Side-chain swaps in a minibinder against Prosthecochloris rubredoxin

The binder covered a largely nonpolar patch of Prosthecochloris rubredoxin, formed mainly by two cysteine-bearing loops that offered proline and valine side chains alongside exposed backbone. Every structure and outcome described here was computed, and none was measured.

Target sequence: MNFLPSQSLYKHESAAVCADMQQMAIRLRQQRHVIISKKHRRRIIMEKWVCEPCGYVYDPEVGDPDNGIEPGTAFEDLPDDWVCPVCGVDKTLFEKES

Starting binder, 63 residues: SAAMAKFRAAVREKMDEKGSKKDIANIIVDAVLDMPEEEQEELYPMFPEYLVRRILEKKAERS

In silico complex, binder last:
């Protein structure tokens, strides 16, 4: 059978695959946008927390990058072993700023 | 900074020694005041204003 799907059939299949890939890329971009928007909404409501003994303010918009905490990290999401970068006390000594 | 690391180590040591959480603010201030004054002055720019004020108040009481 000399009817191997030539480049013509492969091109048609490629064009259909290209259109499907473009549609999937649009869906993935939309899904990524929804995830990003959800993260931004959480960031809007993130509260600051104050180290009661020393007065250091943990600001989620700033994080604690020197200790591996990126901006946008809520206080509740900080590792349990995270400590105040000024005085070294644990999270149980922080109070929510209101 | 070497002064900051020394300060945090002193706070941890004093907290372990006393085994109490109720005077942590005083432990922090005492840890600063137990350091040489040159090292204390290196810490002040790194501290929240609240902490510096408490340190200076306690220092004045000791005078």
């Amino acid at each position: 059978m000399n009817f191997l799907p030539s480049q013509s059939l492969y091109k048609h299949e490629s064009a259909a695959v290209c259109a499907d890939m473009q549609q999937m890329a649009i869906r993935l971009r939309q899904q990524r946008h929804v995830i990003i928007s959800k993260k931004h909404r959480r960031r809007i409501i993130m509260e600051k927390w104050v180290c009661e003994p020393c007065g250091y303010v943990y600001d989620p918009e700033v994080g604690d990058p020197d200790n591996g905490i990126e901006p946008g990290t809520a206080f509740e999401d900080l590792p349990d072993d995270w400590v105040c970068p000024v005085c070294g006390v644990d999270k149980t000594l922080f109070e929510k700023e209101s | 900074s070497a002064a900051m690391a020394k300060f945090r180590a002193a706070v941890r040591e004093k907290m372990d020694e006393k085994g109490s959480k109720k005077d942590i603010a005083n432990i922090i201030v005492d840890a600063v005041l137990d350091m040489p004054e040159e090292e204390q002055e290196e810490l002040y720019p790194m501290f929240p204003e609240y902490l510096v004020r408490r340190i200076l108040e306690k220092k004045a009481e000791r005078s």

In the starting model, binder Phe7 lay against target Cys87, and binder Arg8 hydrogen-bonded to the backbone of target Pro85. The binder's second helix brought Ile24, Ala25 and Ile28 around target Pro53. Binder loop residues Phe47 and Pro48 covered target Val86, while Tyr50 and Leu51 of the fourth helix met target Cys54. Each mutant was made from the incumbent, the best binder so far, and compared with it.

1. M4I/Y50F ranked far worse than the starting design. Binder Met4, in the first helix, had only grazed target Val86, and binder Tyr50 had rested on target Cys54. The swaps added a branch at the first site and removed a hydroxyl at the second. No reliable complex emerged, and their effects could not be separated.

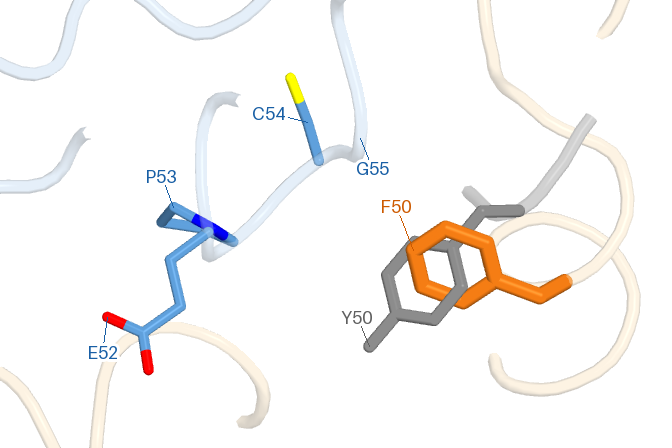
Y50F beside target Glu52, Pro53, Cys54 and Gly55, with the old side chain gray, the new one orange and target residues blue. Here and below, any dashes link polar atoms that lie close in one sampled model; the text counts only contacts that most of the models share.

2. F7Y/R8Q was predicted to impair binding severely. It added a hydroxyl to the ring that had met target Cys87 and shortened the side chain that had reached the backbone of target Pro85. The mutant could not be placed with confidence, leaving either first-helix swap as a possible cause.

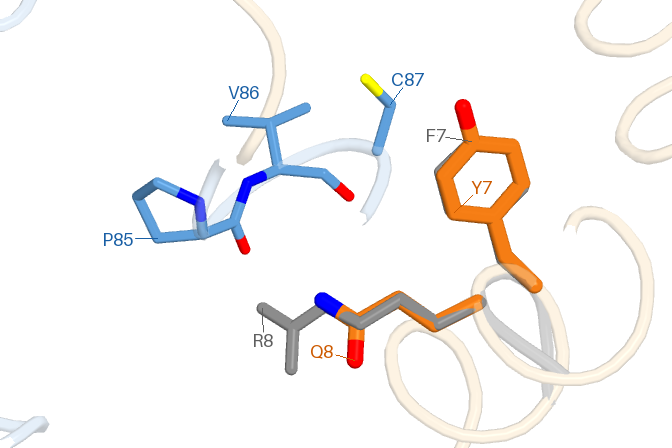
F7Y/R8Q laid onto the earlier design's pose, with target Pro85, Val86 and Cys87.

3. F7L/V11W also ranked far worse. Leucine replaced the aromatic ring against target Cys87, and a bulky tryptophan replaced binder Val11, which had scarcely reached that cysteine from one helical turn away. Lost packing and crowding were both plausible, but there was no dependable pose to distinguish them.

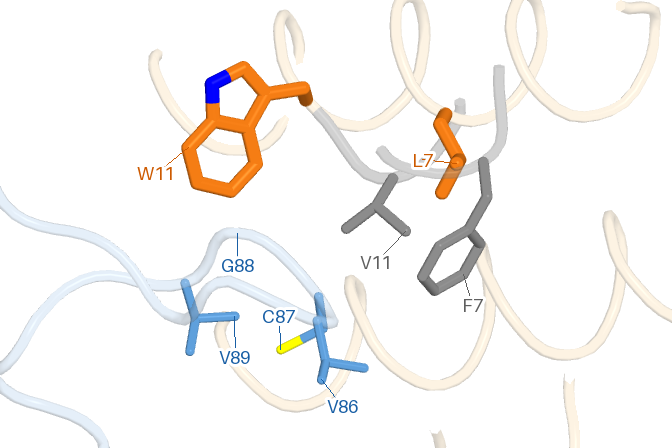
F7L/V11W superimposed on the earlier pose, near target Val86, Cys87, Gly88 and Val89.

4. R8I was predicted to weaken binding greatly. Isoleucine's side chain could not donate the hydrogen bond that binder Arg8 had made to the backbone of target Pro85. That loss was a likely explanation, although the mutant's placement was too uncertain to confirm it.

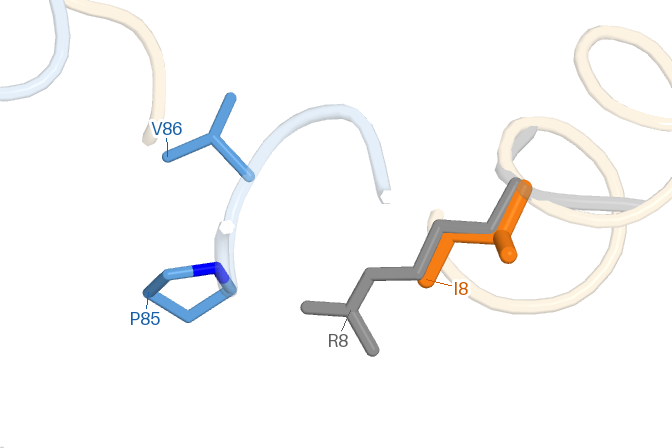
R8I laid onto the earlier pose, beside target Pro85 and Val86.

5. F7A ranked far worse than the incumbent. Trimming binder Phe7 to a methyl group removed the ring that had covered target Cys87, and no convincing complex remained. As a lone swap, it suggested that the ring's nonpolar bulk supported the interface, the binder's own fold, or both.

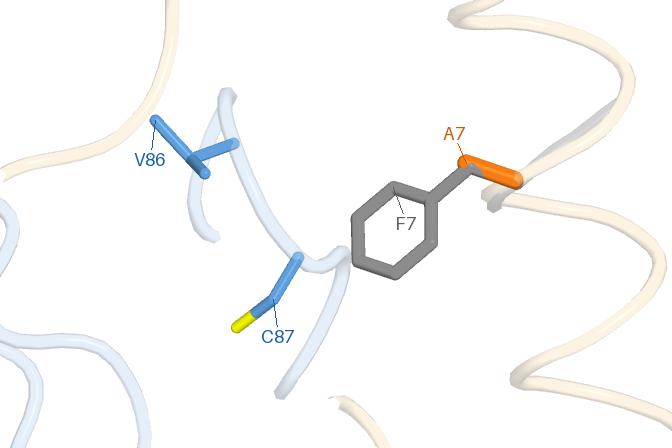
F7A overlaid on the earlier pose, with target Val86 and Cys87.

6. With F7L/L51F, binding was predicted to weaken sharply. The binder gave up a ring facing target Cys87 and acquired one where its Leu51 had met target Cys54. Both sites stayed hydrophobic, so shape probably mattered, but the uncertain pose implicated neither swap in particular.

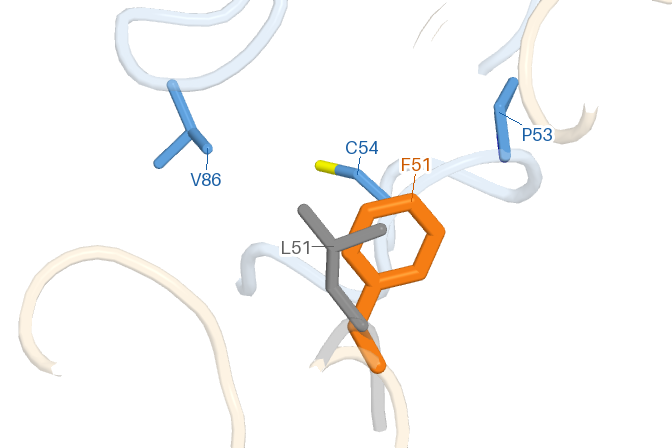
L51F laid onto the earlier pose, near target Pro53, Cys54 and Val86.

7. M4I, now on its own, ranked far worse. Binder Met4 had made only a glancing contact with target Val86, yet the mutant had no trustworthy pose. The contacts did not explain so large an effect; one possibility was that isoleucine, branched close to the backbone, suited the helix less well. This swap could have accounted for the first mutant's result, leaving Y50F unresolved.

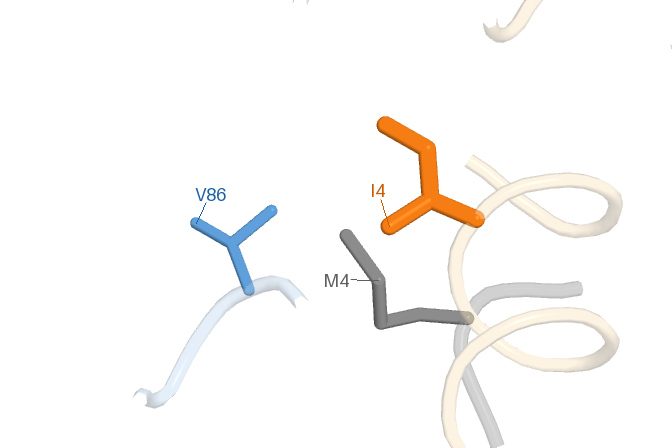
M4I next to target Val86.

8. M46R was predicted to impair binding. Binder Met46, in the third helix, had sat at the fringe of target Val86, and with a charged arginine there the binder's position became uncertain. So marginal a contact offered little explanation.

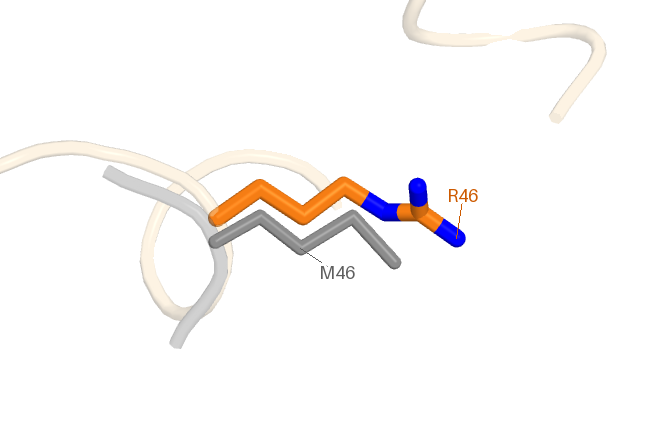
M46R, with no target residue close enough to be drawn.

9. R8Q, now on its own, ranked better and became the incumbent. Where binder Arg8 had hydrogen-bonded to the backbone of target Pro85, Gln8 bonded to the backbones of both Pro85 and Val86 and also nestled against Val86. The shorter, neutral amide apparently fitted this target loop more closely. The result also pointed to F7Y as the liability in the second mutant.

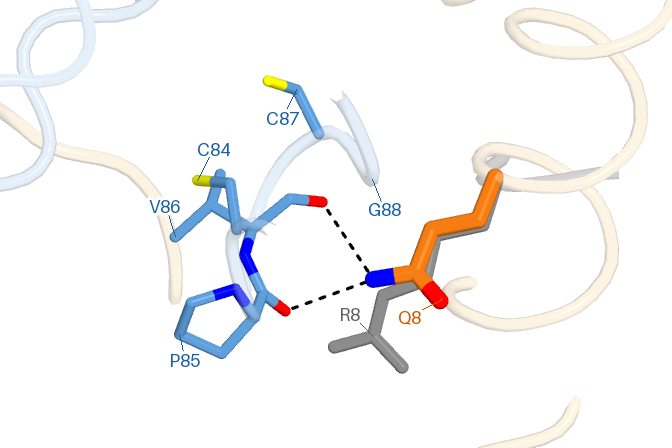
R8Q alongside target Cys84, Pro85, Val86, Cys87 and Gly88.

10. M15Y/Y50H was predicted to weaken binding severely. Binder Met15, in the first helix, had just brushed target Val89 and became a larger aromatic residue, while the ring against target Cys54 became a smaller, more polar histidine. No credible pose resulted, and neither swap could be singled out.

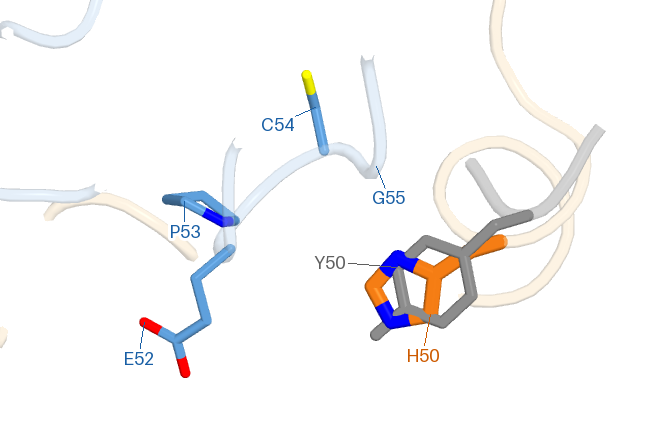
Y50H with target Glu52, Pro53, Cys54 and Gly55.

11. A25Y/Y50F ranked far worse. Binder Ala25 had sat directly against target Pro53, where a tyrosine may have lacked room. That remained an inference, since the ring facing target Cys54 lost its hydroxyl at the same time and the complex could not be modelled reliably.

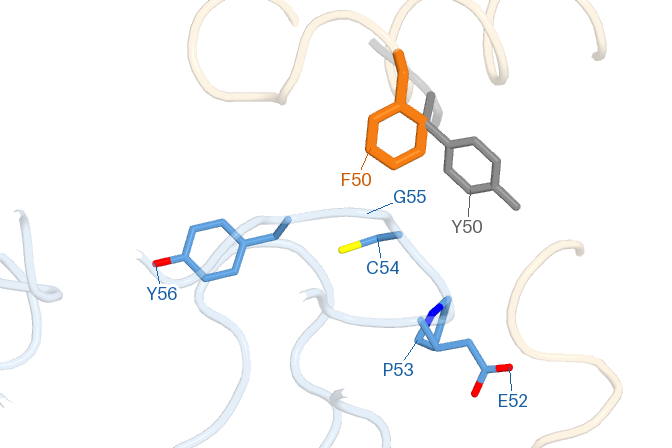
Y50F near target Glu52, Pro53, Cys54, Gly55 and Tyr56.

12. P36S/Y50R was predicted to strengthen binding, and both swaps joined R8Q in the incumbent. Binder Arg50 kept tyrosine's contact with target Cys54, extended onto Gly55 and hydrogen-bonded to the backbone of Glu52. Nearby, binder Pro48 gained contact with target Cys54, and binder Arg54 bonded to the backbone of target Pro53. Arginine's long stem and donor-rich tip plausibly suited this exposed backbone. Binder loop position 36 had no persistent target contact before or after, but an indirect contribution from serine could not be excluded.

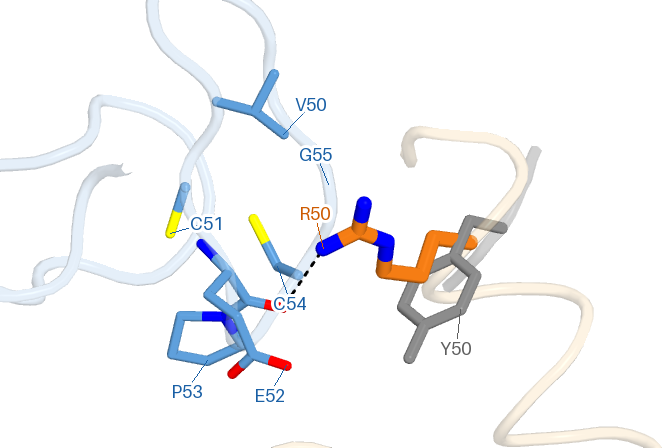
Y50R beside target Val50, Cys51, Glu52, Pro53, Cys54 and Gly55.

13. M4L/L51Y ranked far worse than the new incumbent. Binder Leu51 had leaned on target Cys54, with a hydrogen bond joining their backbones, and a bulkier tyrosine might have prevented that close approach. However, the mutant lacked a reliable pose, and it also replaced binder Met4 near target Val86, already a sensitive position.

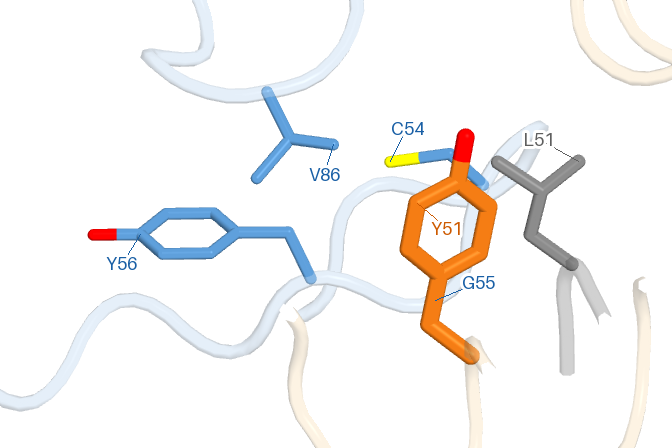
L51Y with target Cys54, Gly55, Tyr56 and Val86.

14. F7Y alone was predicted to impair binding greatly. Binder Tyr7 lay against target Val86 and hydrogen-bonded to its backbone, but gave up phenylalanine's packing against target Cys87. Binder Gln8 lost both its bond and its packing with Val86, and binder Arg50 lost contact with target Gly55, although binder Ile24 gained contact with target Val89. The hydroxyl seemed to compete with glutamine for the same stretch of backbone, costing more than it added.

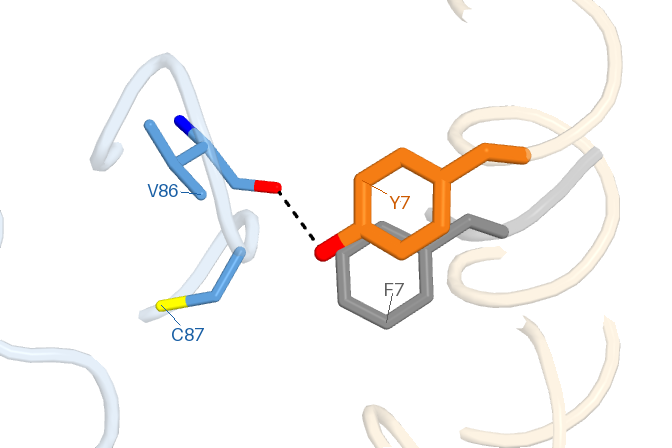
F7Y beside target Val86 and Cys87.

15. M15L/F47V was predicted to improve binding, and both swaps were carried forward. Binder Leu15 skimmed target Val89 as methionine had, and the smaller binder Val47 still met target Val86, while binder Gln8 lost its packing there but kept its hydrogen bonds. These contacts did not explain the gain, and neither swap was tested alone.

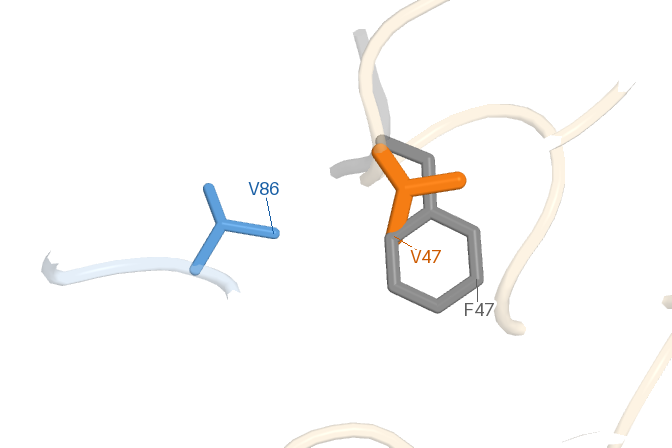
F47V next to target Val86.

16. Q8S/V11T ranked far worse. Binder Ser8 hardly reached target Val86, and glutamine's hydrogen bonds to the backbones of target Pro85 and Val86 were gone. Binder Thr11 remained as marginal to target Cys87 as valine had been, and new packing of binder Arg54 against target Pro53 did not compensate. Serine's short reach was the likelier cause, though threonine may have contributed.

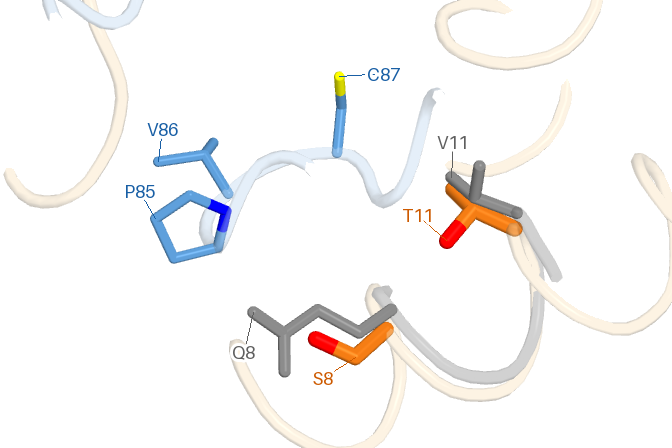
Q8S/V11T with target Pro85, Val86 and Cys87.

The best design overall was mutant 15, which carried R8Q/M15L/P36S/F47V/Y50R, ranked far better than the start and had a confidently predicted interface.

Final sequence: SAAMAKFQAAVREKLDEKGSKKDIANIIVDAVLDMSEEEQEELYPMVPERLVRRILEKKAERS

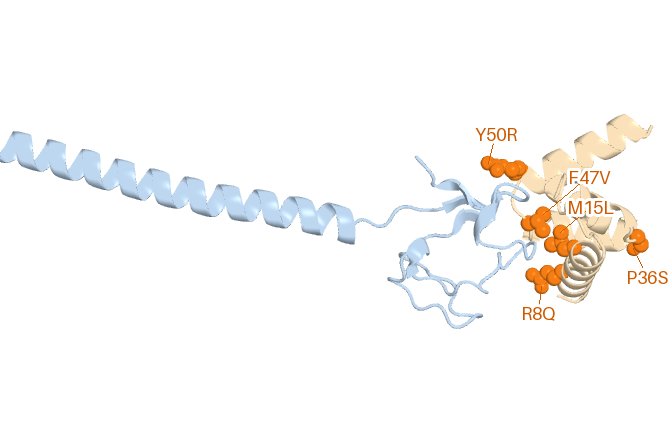
The whole final complex, with the target pale blue, the binder pale orange and side chains that differ from the start as orange spheres.

The predictions favored close nonpolar cover over both target loops. Binder Met4, Phe7 and Val47 surrounded target Val86, with Phe7 also on Cys87. Binder Ile24, Ala25 and Ile28 enclosed target Pro53, binder Pro48 spanned both loops, and binder Leu51 sat against target Cys54. Around this core, the models favored polar side chains long enough to reach target backbone: binder Gln8 to Pro85 and Val86, binder Arg50 to Glu52, and binder Arg54 to Glu52 and Pro53. Salt bridges joined binder Lys21 to target Asp90 and binder Arg54 to target Glu52.

The clearest things to avoid, on these predictions, were alanine or tyrosine at binder position 7, isoleucine at 4 or 8, and arginine at 46. Aromatic residues at 11, 15, 25 or 51 and serine at 8 also looked unfavorable, though they were tried only alongside other swaps.